Scientist: The target is a bacterial HPt domain-containing protein: MGQIWTIDDLADRGFVVEDGLEMCAGDEELYLEVLEEALAEGEEKIPLLRRLYEQKDYEGYLVEVHGLKNAMRSIGANHLSEAAKIQEFAVKEQTYEKIDENVEALLLEYQDVVDTLKELFRS

The starting nanobody, numbered sequentially along its chain, is: EVQLVESGGGLVQAGESLRLSCAASGSTFGIRVMGWYRQPPGKQREGVAAINSLGRTLYAESVKGRFAISKANAKNTVYLQMNSLRPEDTAVYYCKVAIGLVNYWGQGTQVTVSS

Predicted complex (target, then binder):
């Protein structure tokens, strides 16, 4: 897997960079700011999501996966956004087995996104 | 279609160890996550451990420090090393493989820990 030096390199990790840039009206500096905010948010939200799930606080969990869906879509992390959308719908439909079956994969993918962003901003 | 073959379950005494394995075969391209779940008697199935294609791991709090998940990429095989087993670890253990957003499940293997 190649190293991440620029926003274009994010495509190697499954980001749809064109979608993220479009959300920023093509402004690369703004996109970098949004990516950096997503990194900081992810470092806090991953442990929060884990805690909410373990406590079965589905009302809080819903708020956080709803936010995750939107935040990941805004930066082009579309697979994680879709995974969060599935979790959001599972809470609303009270299909808790769907939540249980997929929360670990969601958390692992979210950590991968955070680590990819760490690579981008460390270099 | 993905086929999952689990092995390594059995009856042990508390404090002993077991190693589970799960081999994935068939259409295994694009596996993103492999993991272990368990269903204790009379309870809902719960997550135990997961590992992704980059080797990142996640554990249920109740098994941290006692269980270790690992994988052999060339074999599409995931392992669960279960140490310091307790009677409450008694359950049917299921292997899960995620390809994209679709989950595939094994048939389960019984682990019974006597006191």
């Amino acid at each position: 897997m190649g190293q991440i030096w620029t926003i274009d390199d994010l495509a190697d990790r499954g980001f749809v960079v064109e979608d993220g840039l479009e959300m920023c009206a093509g402004d690369e500096e703004l996109y970098l700011e949004v990516l950096e905010e997503a990194l900081a948010e992810g470092e806090e939200k991953i442990p929060l999501l884990r805690r909410l799930y373990e406590q079965k606080d589905y009302e809080g969990y819903l708020v956080e996966v709803h936010g995750l869906k939107n935040a990941m879509r805004s930066i082009g992390a579309n697979h994680l956004s879709e995974a969060a959308k599935i979790q959001e719908f599972a809470v609303k439909e009270q299909t808790y087995e769907k939540i249980d079956e997929n929360v670990e994969a969601l958390l692992l993918e979210y950590q991968d996104v955070v680590d990819t962003l760490k690579e981008l901003f460390r270099s | 279609e993905v086929q999952l073959v689990e092995s390594g379950g059995g009856l042990v005494q508390a404090g002993e160890s077991l190693r589970l394995s799960c081999a994935a075969s068939g259409s295994t391209f694009g596996i993103r996550v492999m993991g272990w779940y368990r269903q204790p008697p009379g309870k809902q199935r719960e997550g135990v451990a997961a590992i992704n294609s980059l080797g990142r791991t996640l554990y249920a709090e109740s098994v941290k420090g006692r269980f270790a998940i690992s994988k052999a990429n060339a074999k599409n095989t995931v392992y669960l090393q279960m140490n310091s087993l307790r009677p409450e670890d008694t359950a049917v253990y299921y292997c899960k493989v995620a390809i994209g957003l679709v989950n595939y499940w094994g048939q389960g293997t019984q682990v019974t820990v006597s006191s």

Colleague: Every structure and outcome here is a computed prediction, and none is a laboratory measurement.

Scientist: What happens in the first round, with N52→R in the binder's CDR2?

Colleague: It is predicted to weaken binding greatly. N52 hydrogen-bonds to the target's D112, while the arginine variant has no reliable binding pose. A positive charge might seem to suit an aspartate, but the long side chain may not fit where the short amide does. We keep the starting design.

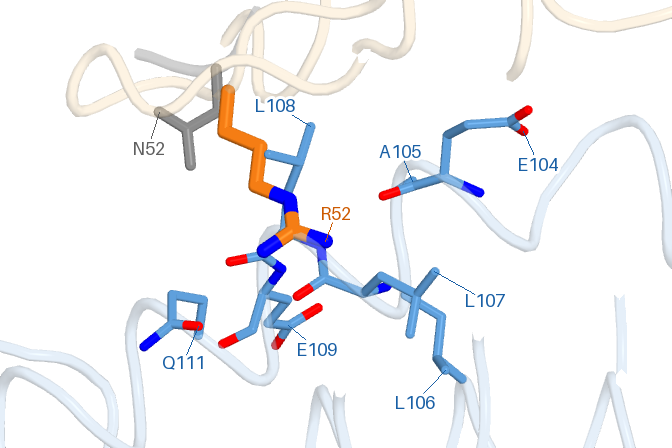
N52→R is overlaid on the earlier design's pose near target E104, A105, L108 and E109, with the old side chain gray, the new one orange and target residues blue. Only one of the repeated predictions is pictured each time, with dashes for its possible hydrogen bonds; the text follows the consensus of the predictions, so the two can differ.

Scientist: And L101→R, in CDR3?

Colleague: That variant is a far poorer predicted binder. The binder's L101 rests against the target's H79, E82, A83 and I86, and with arginine the complex cannot be placed with confidence. Despite its glutamate, this patch probably favors a nonpolar partner. The change is dropped.

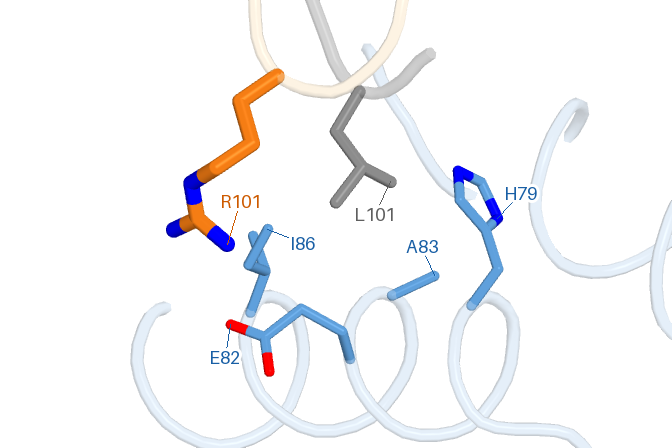
L101→R is overlaid on the earlier design's pose, beside target H79, E82, A83 and I86.

Scientist: What about L101→F?

Colleague: It is predicted to strengthen binding. Phenylalanine meets the same target residues as leucine, so the gain may come from a broad, flat ring covering that helical surface more fully. This becomes the best design so far.

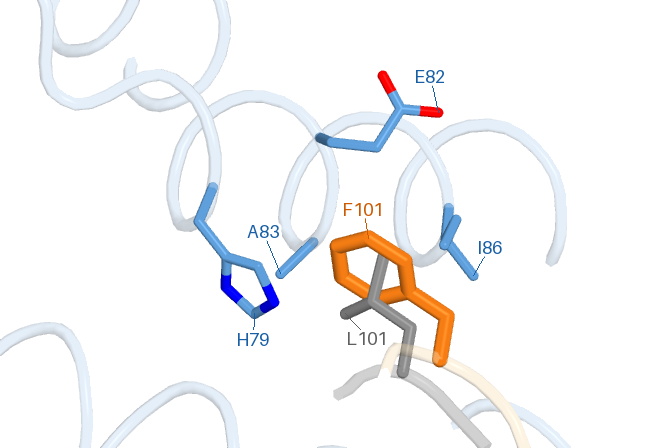
L101→F is shown with target H79, E82, A83 and I86.

Scientist: With F101 in place, how does L54→N in CDR2 fare?

Colleague: It is predicted to be tolerated, with no clear gain. In the best design so far, L54 lies against the target's D112, and asparagine replaces that contact with a hydrogen bond. The new bond may merely compensate for those both groups would otherwise make with water. Leucine stays.

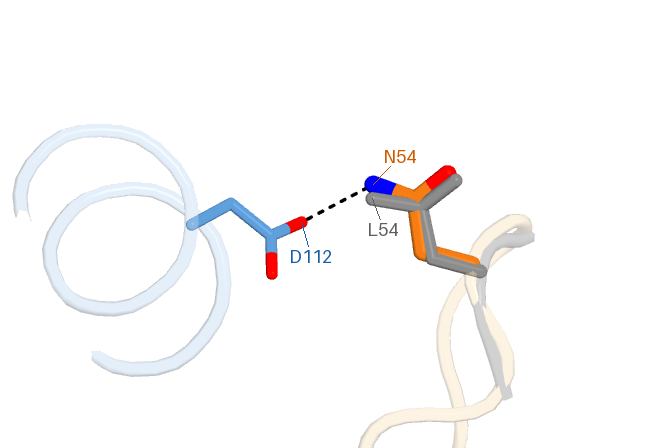
L54→N is shown with target D112.

Scientist: What does A98→Q do in CDR3?

Colleague: It gives a better predicted binder. Alanine has no consistent contact with the target, whereas the longer glutamine reaches the target's N102 and hydrogen-bonds to it. Amides pair well because each can both donate and accept. The binder's R32 also gains a hydrogen bond to the target's H79, so the benefit may be partly indirect. Q98 joins F101 in the best design so far.

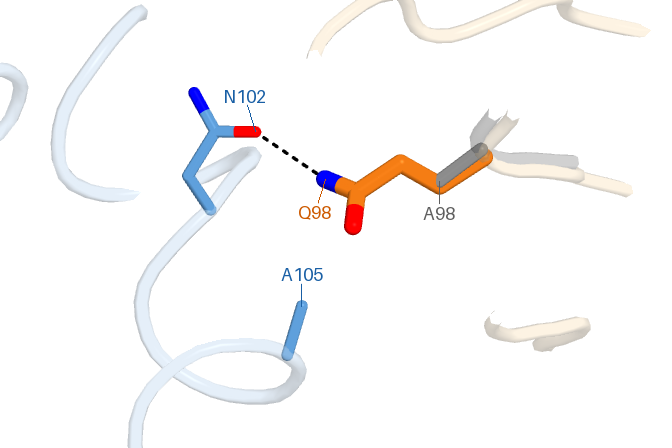
A98→Q is shown with target N102 and A105.

Scientist: How does F101→T compare with that design?

Colleague: It is predicted to be severely damaging. Threonine still touches the target's I86 but loses the ring's contacts with H79, E82 and A83. It is shorter and more polar, and either property could matter. F101 is retained.

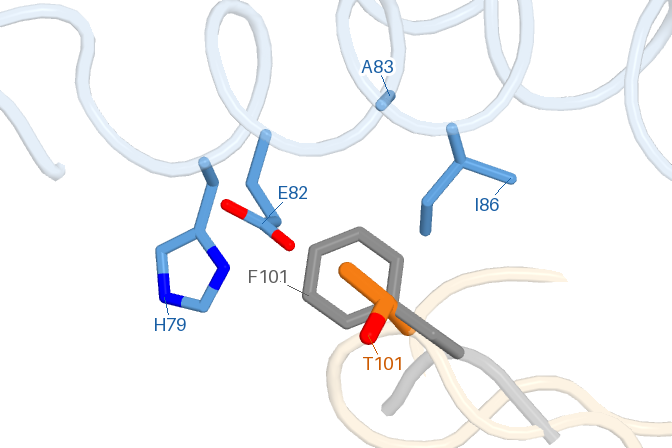
F101→T is shown with target H79, E82, A83 and I86.

Scientist: And F101→V?

Colleague: This too is predicted to weaken binding sharply, so it is discarded. Like threonine, valine reaches only the target's I86. Since it has a similar shape without the hydroxyl, the shared problem seems to be insufficient reach.

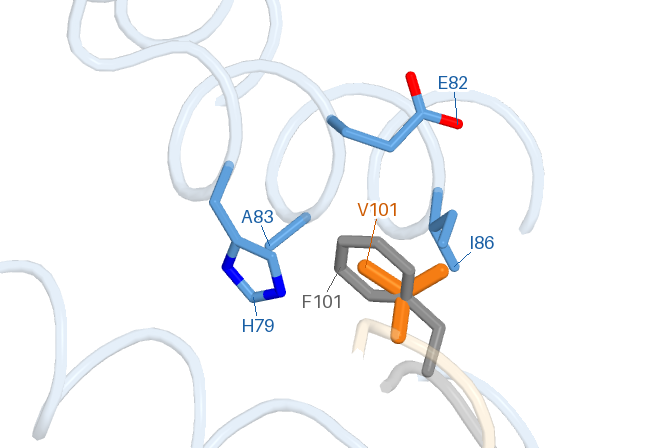
F101→V is shown with target H79, E82, A83 and I86.

Scientist: What comes of L54→V in the binder?

Colleague: Predicted binding is essentially unchanged. Valine only grazes the target's D112, where leucine packs, and the binder's R56 now lies against that aspartate. The neighbor may make up the difference, or leucine's contact may matter little. We stay with L54.

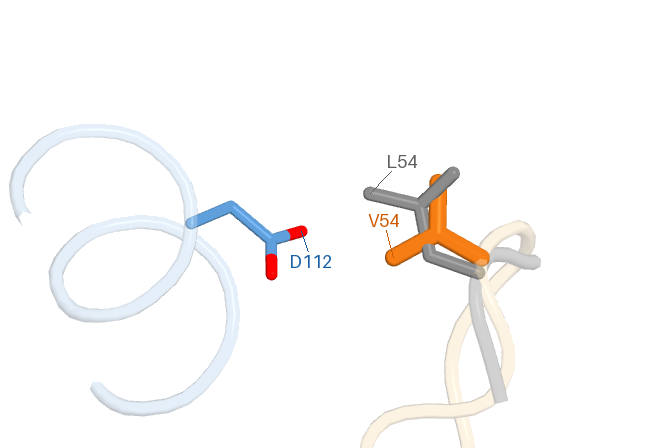
L54→V is shown with target D112.

Scientist: What about G100→D, in CDR3?

Colleague: That change is predicted to be advantageous. Glycine just brushes the target's H79, and aspartate makes no lasting target contact, so the contacts don't explain the gain. Replacing a flexible glycine might steady the loop that holds F101, but that is conjecture. The best design so far now carries Q98, D100 and F101.

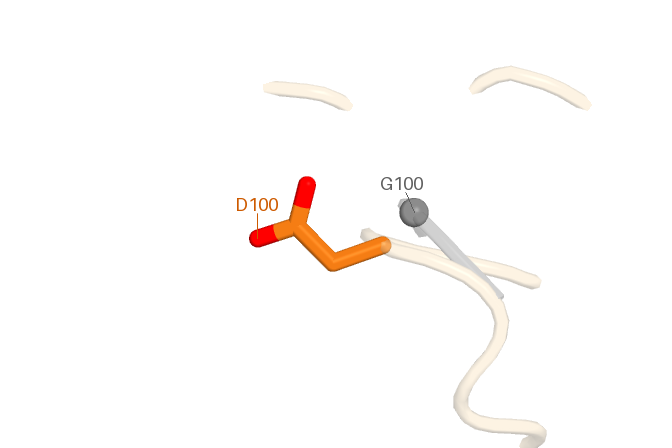
G100→D is shown with no target residue close enough to be drawn.

Scientist: How does A50→Y in CDR2 turn out?

Colleague: It makes a poorer predicted binder. Alanine sits lightly against the target's E104 and L108, while tyrosine packs against E104 and hydrogen-bonds to it. However, the binder's Y37 loses its own hydrogen bond to E104, and its L58 loses contact with the target's L107. The large ring seems to gain its contacts at its neighbors' expense, so A50 remains.

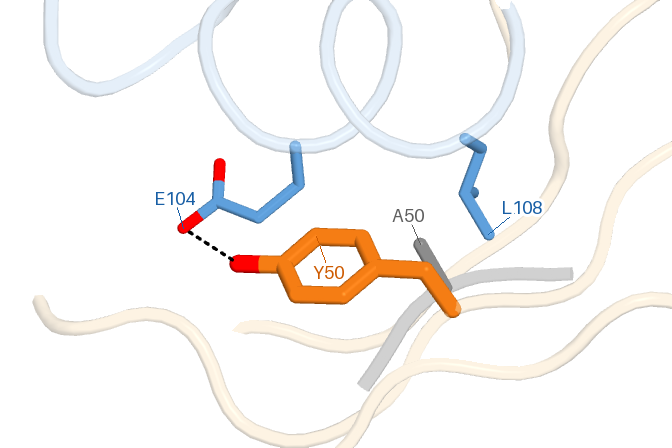
A50→Y is shown with target E104 and L108.

Scientist: What does the binder's F101→W do?

Colleague: It is predicted to weaken binding, though less drastically than threonine or valine. Tryptophan covers the target's H79, E82, A83 and I86 just as phenylalanine does, so the contacts alone don't account for the loss. Its larger ring system may fit less comfortably. We keep phenylalanine.

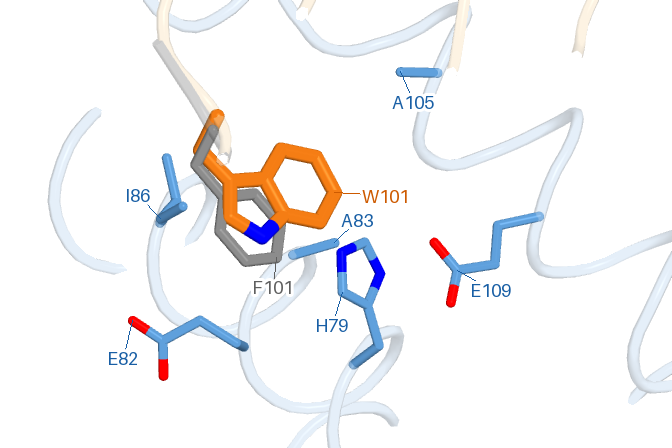
F101→W is shown with target H79, E82, A83, I86, A105 and E109.

Scientist: And F29→S, in CDR1?

Colleague: That is predicted to be tolerated. Neither side chain makes a persistent contact with the target, which probably explains why such a large change in chemistry matters so little. With nothing gained, it is not carried forward.

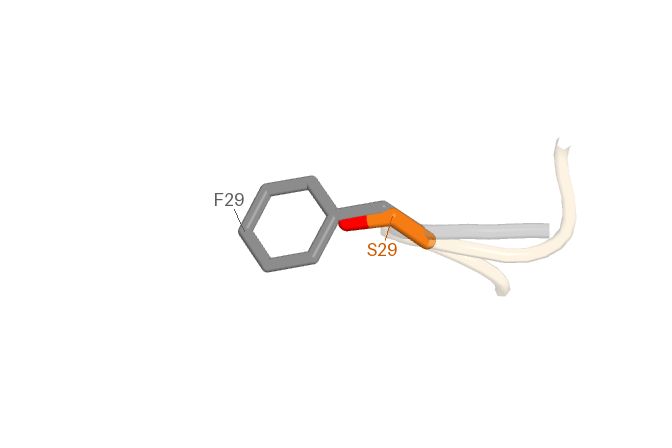
F29→S is shown with no target residue close enough to be drawn.

Scientist: How about L54→K in the binder?

Colleague: The predicted effect on binding is about neutral. Leucine's packing against the target's D112 is lost, and lysine's positive charge ends up near the like charge of the target's R13, with no evident penalty. Together with asparagine and valine, this suggests a permissive position. L54 stays.

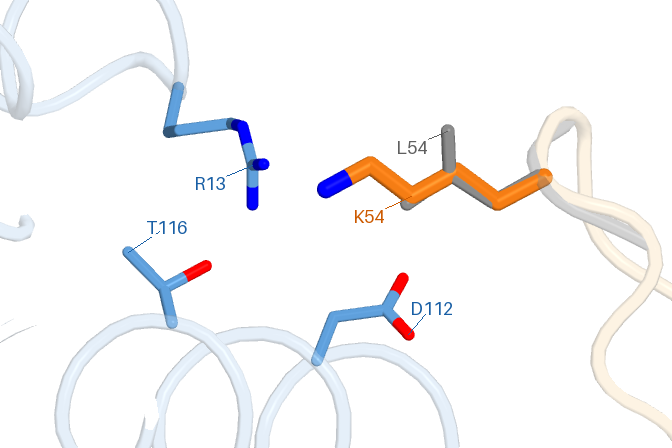
L54→K is shown with target R13, D112 and T116.

Scientist: What happens with the binder's N52→I?

Colleague: It is predicted to be highly damaging. Isoleucine's side chain cannot make asparagine's hydrogen bond to the target's D112, and no dependable pose emerges. It is only modestly bulkier, so the loss of a polar partner for the aspartate may matter as well as fit. The change is set aside.

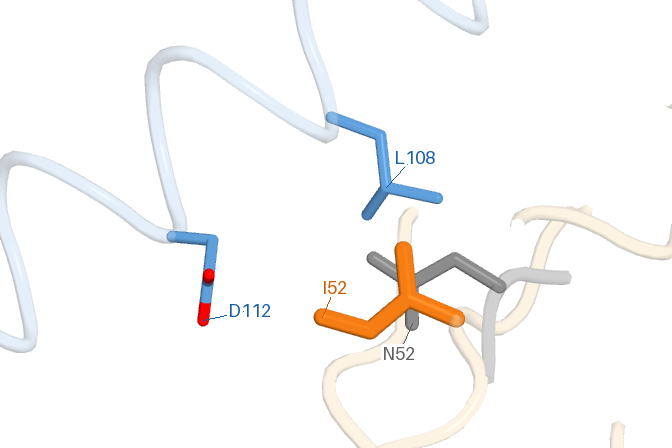
N52→I is shown with target L108 and D112.

Scientist: And N52→F?

Colleague: The result is a much poorer predicted binder, again with an uncertain pose. The ring adds bulk and offers no hydrogen bond to the target's D112. Taken with arginine and isoleucine, this suggests the site needs a side chain that is both compact and polar. N52 is kept.

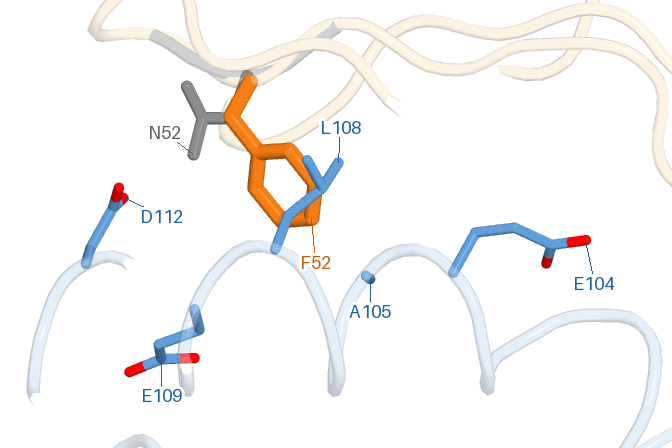
N52→F is overlaid on the earlier design's pose, near target E104, A105, L108, E109 and D112.

Scientist: What does R32→L do in CDR1?

Colleague: It is predicted to weaken binding. Arginine lies along the target's H79 and hydrogen-bonds to it, while leucine makes only glancing contact. The shorter, nonpolar side chain probably lacks both the reach and the donor groups for that role, so R32 stays.

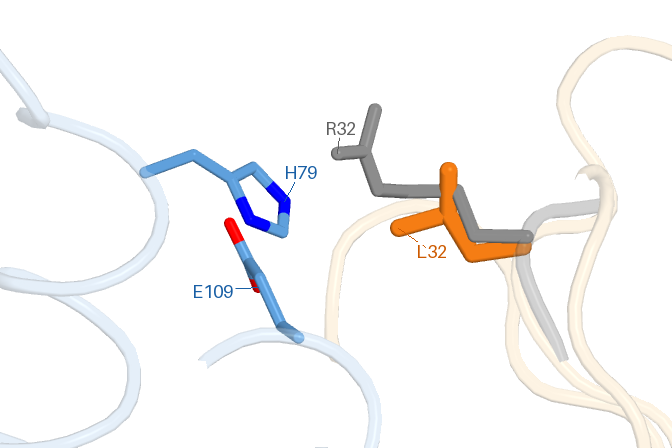
R32→L is shown with target H79 and E109.

Scientist: Which design comes out best overall?

Colleague: The one combining A98→Q, G100→D and L101→F, all in CDR3. It is a far better predicted binder than the start, with a confidently modelled interface.

Its sequence is: EVQLVESGGGLVQAGESLRLSCAASGSTFGIRVMGWYRQPPGKQREGVAAINSLGRTLYAESVKGRFAISKANAKNTVYLQMNSLRPEDTAVYYCKVQIDFVNYWGQGTQVTVSS

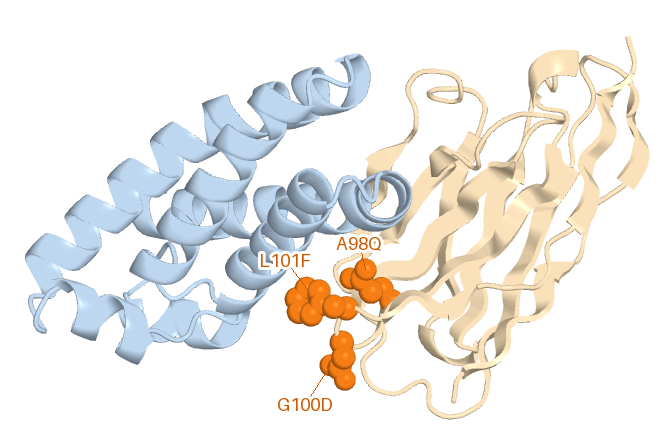
The whole final complex is shown with the target pale blue, the binder pale orange and the side chains that differ from the start as orange spheres.

Scientist: So what does this target want from a binder?

Colleague: The predictions favor a nonpolar side chain of the right size at binder position 101, covering the target's H79, E82, A83 and I86, and phenylalanine does best among those tried. They also favor well-placed hydrogen bonds: a compact amide at binder position 52 for the target's D112, glutamine at 98 for its N102, and arginine at 32 for its H79. Aspartate at binder position 100 helps for reasons that remain unclear.

Other modelled contacts are never changed directly, so their importance is untested. The binder's R56 forms salt bridges with the target's D112 and D115, and its L58 packs against the target's E104, L107 and L108. In the binder's framework, R45 pairs with the target's E101, W105 lies against that same glutamate, and Y37 hydrogen-bonds to its backbone and to E104.

Binder positions 54 and 29 accept the changes tried without predicted benefit. The predictions argue against arginine, short branched side chains or tryptophan at 101, bulky or nonpolar replacements at 52, leucine at 32, and a large ring at 50 that disturbs neighboring contacts.